Student: The binder covers a patch of strands and loops on an ATP synthase F1 complex delta/epsilon subunit N-terminal domain-containing protein from the PVC group.

The target sequence is: MRRCTRSWRKARDPAANKERGRRSRLKVTILNPKHVLYEGEARSVFLPGDLAEFELMDHHTPIVSLLRPGNVVVDWKTSIKIKRGMVKFSNNECMVLVEE

The starting nanobody is: QVQLVETGGGLVQAGGSLRLSCVASGGPISRFLVGWFRQAPGKERDFVAGITASLGRTYYQDSVKGRFTISRDNAKNTVYLQMNSLKPEDTAVYYCKAYLSYYEEDDDYSVVWGRGTLVTVSS

The predicted pose of the binder on its target:
């Protein structure tokens, strides 16, 4: 539990207002043909893009990309080793289709 | 197979500094995303800081941003965590973890943990 909206800060704390009124996370769904491998929110997702490793975070521009063999890493904690896949990101939603 | 060994932990007074080292062997550290994690007693391992493979971009948990600096020395095959302005809340076992960024010829060791180094910050 966080008391980020303490009464004294309610009036004019721009940082507190920004944090209270905004989520800095994106929705992440990672699927293979049979199963949901990950579903949840994350602050970052690292992906093995066909040209280079790249990161998706809050406010990233829309993108569709193929993925080469590597690791999809969610919030630096969860990793999924993949042979190939694709990612679509738009509206702070990240969908990753993979073959393991 | 890549192996990781952490060093540099110890006892330090609040406000002090420590530098942790994560030394890799068996492969070039520059091919990995490398993260520092910590685990306080009774808690789960939490992310602290990370550095990306080739480009070396750095990432920090909010509670350590501005106080901790992650860096990499490819010639020494080592990732460092410089910890400044230490607080009792930073007391934990610190682990480094490596993820192979792109898979090529290697399989079965896409994720590697070190054994950890204890950091105790006294008030």
């Amino acid at each position: 539990m966080r008391r980020c909206t303490r009464s004294w800060r309610k009036a004019r704390d721009p940082a507190a207002n920004k944090e209270r009124g905004r989520r800095s996370r994106l929705k992440v769904t990672i699927l293979n043909p049979k199963h949901v491998l990950y579903e949840g929110e994350a602050r970052s997702v690292f992906l093995p893009g066909d040209l280079a490793e790249f990161e998706l975070m809050d406010h990233h521009t829309p993108i569709v990309s193929l993925l080469r063999p590597g690791n999809v890493v969610v919030d630096w904690k969860t990793s999924i080793k993949i042979k190939r896949g694709m990612v679509k990101f738009s509206n702070n939603e990240c969908m990753v289709l993979v073959e393991e | 197979q890549v192996q990781l060994v952490e060093t540099g932990g110890g006892l330090v007074q609040a406000g002090g500094s420590l530098r942790l080292s994560c030394v890799a062997s068996g492969g070039p550290i520059s091919r990995f995303l490398v993260g520092w994690f910590r685990q306080a007693p009774g808690k789960e391992r939490d992310f602290v800081a990370g550095i990306t493979a080739s480009l070396g971009r750095t990432y920090y948990q909010d509670s350590v941003k501005g106080r901790f600096t992650i860096s990499r020395d490819n010639a020494k095959n080592t990732v460092y965590l410089q910890m400044n302005s230490l607080k009792p809340e930073d007391t934990a076992v610190y682990y480094c973890k490596a993820y192979l960024s792109y898979y090529e010829e290697d399989d079965d060791y896409s994720v590697v943990w070190g054994r950890g180094t204890l950091v105790t910050v006294s008030s």

Tutor: The structures and binding effects here, however plausible, are predictions rather than measurements. Numbering runs sequentially along each chain, without an antibody scheme. Each mutant is compared with its parent, the best design so far.

Student: So if I introduce Y59I, does binding go down?

Tutor: Yes, predicted binding drops. In CDR2, Tyr59 lies against the target's Phe46, Glu55 and Trp76 and hydrogen-bonds to Glu55. Isoleucine has neither ring nor hydroxyl, and the mutant cannot be placed reliably. The parent stays.

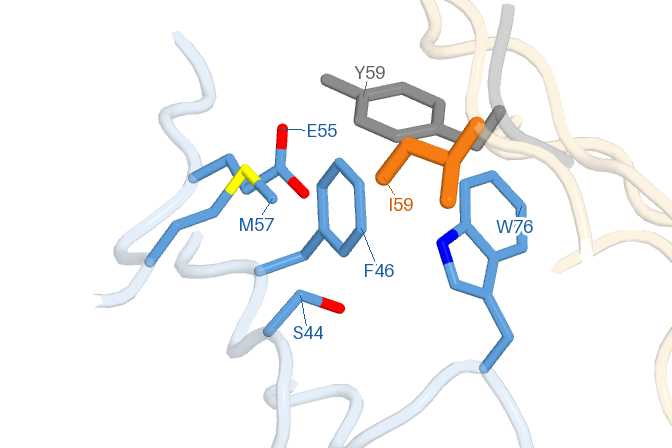
Y59I is shown with the old side chain gray, the new one orange, and target residues including Phe46, Glu55 and Trp76 blue. In every panel, a dashed line is a polar contact in that particular model; only those that persist from model to model count as bonds in the text.

Student: What happens to binding when the binder carries Y99F and Y102D?

Tutor: It is predicted to deteriorate, so neither CDR3 mutation is kept. Phe99 still meets target Val73, Trp76 and Ser79 but loses the hydroxyl's hydrogen bonds. Tyr102 rests against target Pro48, Ala52 and Arg68 and bonds to nearby backbone, whereas Asp102 only grazes Pro69 and Gly70. The binder shifts, and its Tyr103 loses a backbone bond.

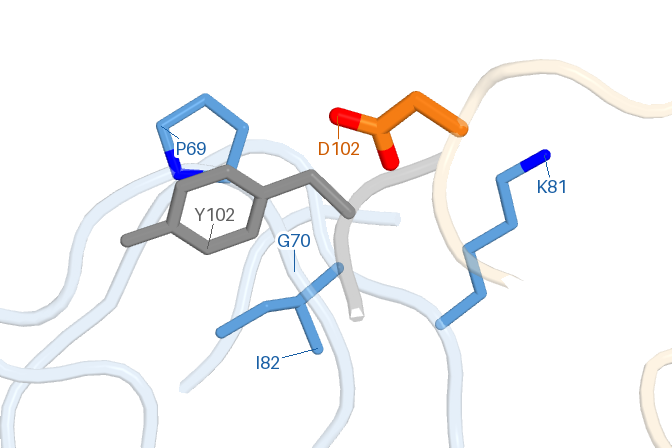
Y102D is shown near target Pro69 and Gly70, with the parent overlaid on the mutant's pose.

Student: Should L33I with Y103R be considered a downgrade?

Tutor: Yes, a predicted downgrade, and the parent stands. Leu33 in CDR1 touches target Phe46 and Trp76, while Tyr103 in CDR3 meets target Pro69, Gly70 and Lys81. Arginine might repel that lysine, but the mutant's placement is uncertain and the two effects cannot be separated.

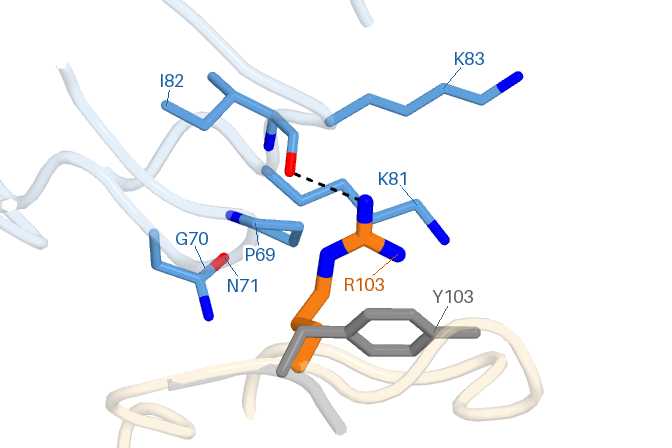
Y103R is shown beside target Pro69, Gly70 and Lys81.

Student: Is binding lost with G50N?

Tutor: Yes, predicted binding declines sharply, so glycine stays. Gly50 in CDR2 just brushes target Trp76. The mutant has no dependable pose, possibly because there is no room for a side chain beside that large ring.

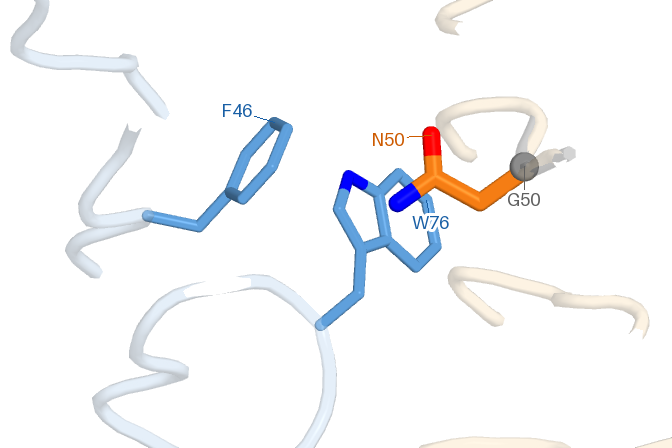
G50N is overlaid on the parent's pose beside target Phe46 and Trp76.

Student: If I introduce L55R and S101Q, does binding go down?

Tutor: No, it is predicted to go up, making this the new parent. In CDR3, Ser101 hydrogen-bonds to target Glu53; the longer Gln101 lies against it and forms a backbone-to-backbone bond with target Asn71. Neither residue at CDR2 position 55 makes a lasting contact, though binder Arg57 gains a salt bridge to target Glu55. Either mutation could be responsible.

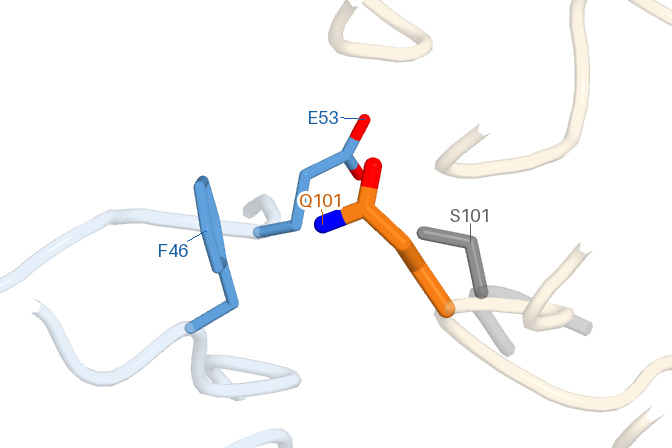
S101Q is shown with target Phe46 and Glu53.

Student: What happens with L33R and I51L?

Tutor: Modelled binding deteriorates greatly, and both are discarded. Leu33 sits among target Phe46, Val73 and Trp76, while Ile51 in CDR2 only skims Trp76. No convincing complex emerges. Burying a charge in that hydrophobic cluster is a plausible cause.

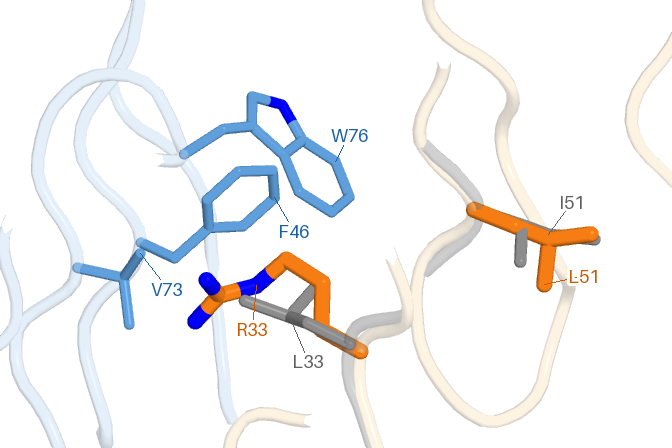
L33R and I51L are overlaid on the parent's pose near target Phe46, Val73 and Trp76.

Student: Is L33R with Y102K a downgrade from the parent?

Tutor: Yes, a severe one in the predictions, so the parent remains. Besides changing Leu33, it removes the ring lying against target Pro48, Glu53 and Arg68. Lysine may be unwelcome near that arginine, but without a trustworthy pose this is only inference.

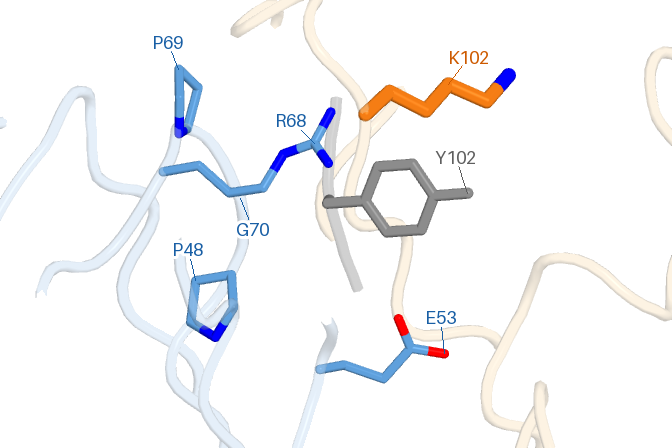
Y102K is overlaid on the parent's pose near target Pro48, Glu53 and Arg68.

Student: Is binding lost with L33I alone?

Tutor: Yes, computed binding declines steeply, and leucine stays. Leu33 fits against target Phe46, Val73 and Trp76, whereas the mutant finds no clear position. Isoleucine is similarly hydrophobic but branches closer to the backbone, which suggests that shape matters here.

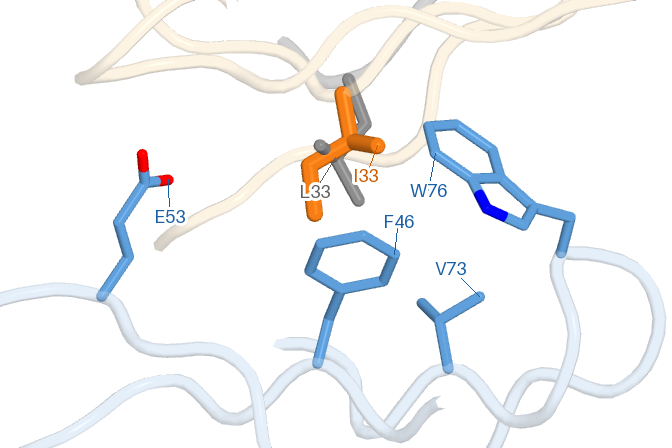
L33I is shown with target Phe46, Val73 and Trp76.

Student: So if I introduce Y99G, does binding go down?

Tutor: Yes, it is predicted to drop a long way, so the parent is unchanged. Tyr99 covers target Val73, Trp76 and Ser79 and bonds to the backbone of Trp76 and Lys77. The mutant's pose is unresolved; glycine presumably leaves a gap and loosens CDR3.

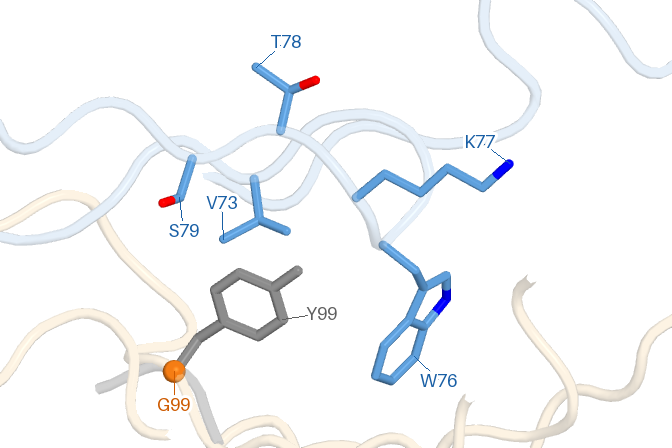
Y99G is overlaid on the parent's pose beside target Val73, Trp76, Lys77 and Ser79.

Student: What happens when the binder carries Y59V and K97D?

Tutor: Predicted binding deteriorates badly, and neither is kept. Valine probably cannot reproduce Tyr59's contacts with target Phe46, Glu55 and Trp76. Lys97 in CDR3 donates a hydrogen bond to the backbone of target Lys77, which an aspartate side chain cannot do. No reliable structure shows which loss matters more.

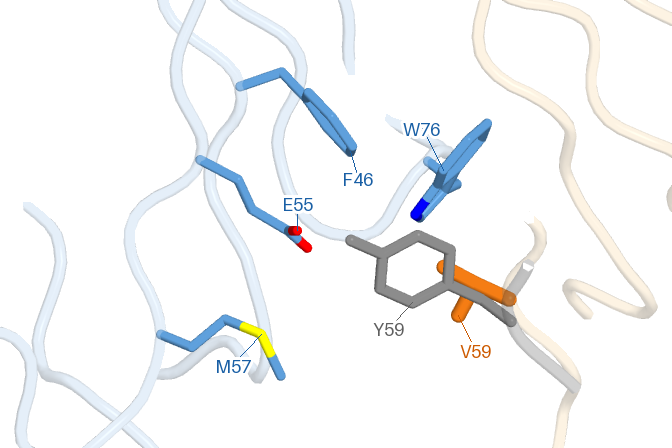
Y59V is shown with target Phe46, Glu55 and Trp76.

Student: Should Q101D with Y102D count as a downgrade?

Tutor: Yes, a large predicted downgrade, so the parent holds. Gln101 and Tyr102 both touch target Glu53. Two carboxylates could repel it while sacrificing the ring's contacts with target Pro48 and Arg68, though the mutant's arrangement is uncertain.

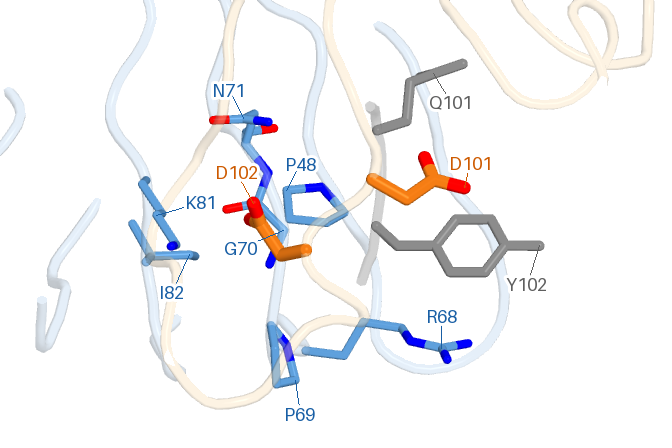
Q101D and Y102D are overlaid on the parent's pose near target Pro48, Arg68 and Asn71.

Student: Is binding lost with L33F?

Tutor: Yes, modelled binding declines, and leucine is retained. Phe33 still meets target Phe46 and Trp76 but trades Val73 for Glu53. Binder Tyr99 loses its bonds to the target backbone and its contact with Ser79. The bulkier ring seems to disturb its neighbours, outweighing gains such as a salt bridge from binder Asp46 to target Lys77.

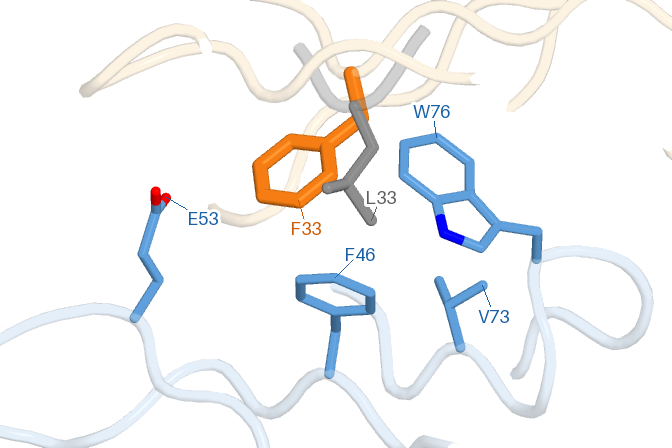
L33F is shown among target Phe46, Glu53, Val73 and Trp76.

Student: If I introduce Y103V, does binding go down?

Tutor: No, predicted binding goes up, and this becomes the parent. Val103 keeps the backbone bond to target Pro69 and the contact with Gly70, giving up tyrosine's packing against Pro69 and Lys81. The contacts don't explain the gain, though valine may favor an extended backbone suited to that bond.

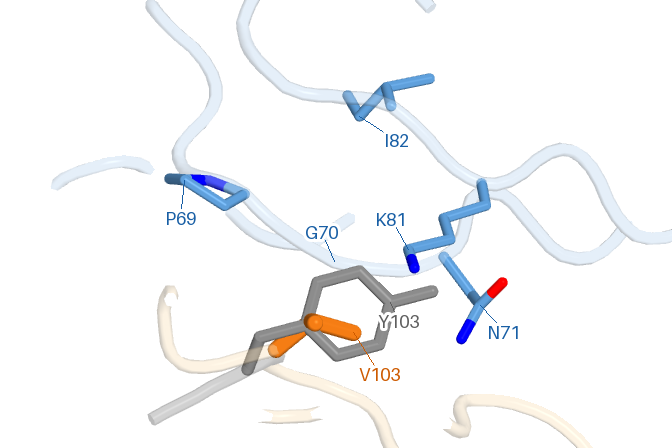
Y103V is shown beside target Pro69, Gly70 and Lys81.

Student: What happens to binding with T52V and Y99I?

Tutor: It is expected to improve, and both carry forward. In CDR2, Val52 touches target Phe46 as threonine does, with a methyl replacing the hydroxyl. Ile99 keeps target Val73 and adds Asn71, but leaves Trp76 and Ser79. Binder Ser54 and Ser110 also lose hydrogen bonds. A better nonpolar fit may compensate, but neither mutation can be credited alone.

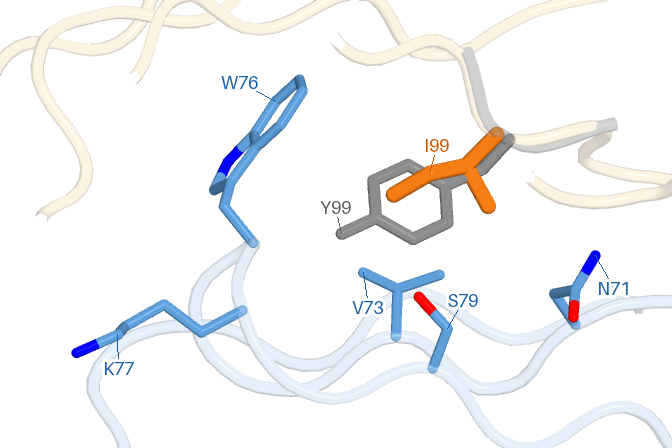
Y99I is shown with target Asn71, Val73 and Trp76.

Student: Is the V34L and Y102K mutant a downgrade?

Tutor: Yes, by prediction, so the parent stays. CDR1 position 34 only brushes target Trp76 either way. Lys102 still reaches target Pro48, Glu53 and Arg68 but loses tyrosine's bonds to the Gly49 and Ala52 backbone, and brings positive charge near Arg68. New contacts from binder Phe47 and Gln101 apparently do not compensate.

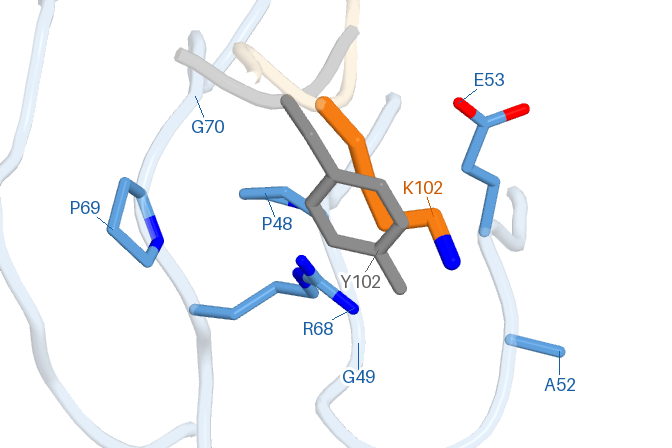
Y102K is shown with target Pro48, Gly49, Ala52, Glu53 and Arg68.

Student: Is binding lost with L33Q and Y59F?

Tutor: Yes, predicted binding declines heavily, and neither is adopted. Glutamine would bring a polar amide to target Phe46, Val73 and Trp76, while phenylalanine lacks the hydroxyl that bonds to target Glu55. Either could hurt, and there is no credible pose to consult.

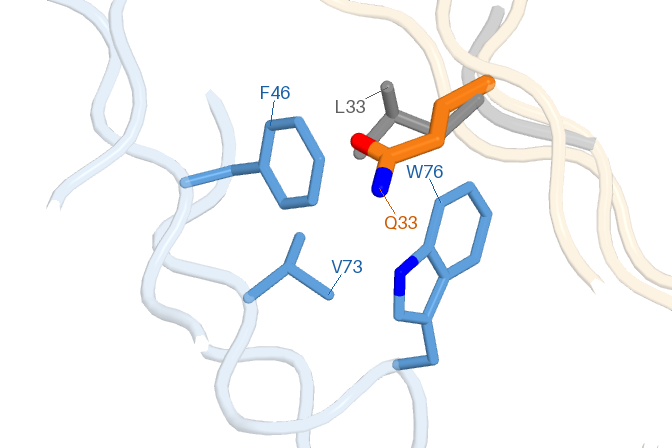
L33Q is overlaid on the parent's pose near target Phe46, Val73 and Trp76.

Student: Which design comes out best overall?

Tutor: The one carrying T52V, L55R, Y99I, S101Q and Y103V. It is predicted to bind far better than the start, with a confidently modelled interface.

Its sequence is: QVQLVETGGGLVQAGGSLRLSCVASGGPISRFLVGWFRQAPGKERDFVAGIVASRGRTYYQDSVKGRFTISRDNAKNTVYLQMNSLKPEDTAVYYCKAILQYVEEDDDYSVVWGRGTLVTVSS

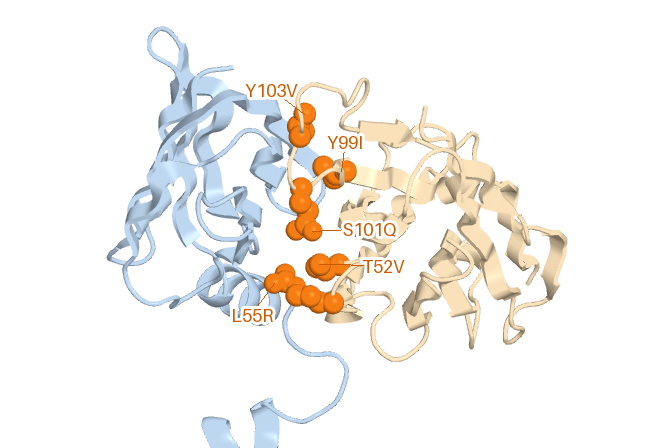
The whole final complex is shown with the target pale blue, the binder pale orange, and side chains that differ from the start as orange spheres.

Student: So what does this target want from a binder?

Tutor: The predictions favor well-fitted hydrophobic cover for target Phe46, Val73 and Trp76. On the binder, that means leucine at 33, tyrosine at 59 and glycine at 50, supported by framework Phe37 and Phe47. Valine at 52 and isoleucine at 99 do well together, so 99 appears to need some bulk but no ring.

In CDR3, they favor backbone bonds from Leu100 and Gln101 to target Asn71 and from a compact Val103 to target Pro69, with Tyr102 supplying both ring and hydroxyl. Binder Lys97 bonds to the target backbone, and binder Asp46, Asp62 and Glu104 pair with target Lys77, Arg43 and Arg68 respectively, though those acids are untested.

The predictions argue against reshaping Leu33, putting asparagine at 50, shrinking Tyr59 or stripping the side chain from 99. Less certainly, since the evidence comes from paired mutations, they also discourage polar residues at 33 and either charge at 102.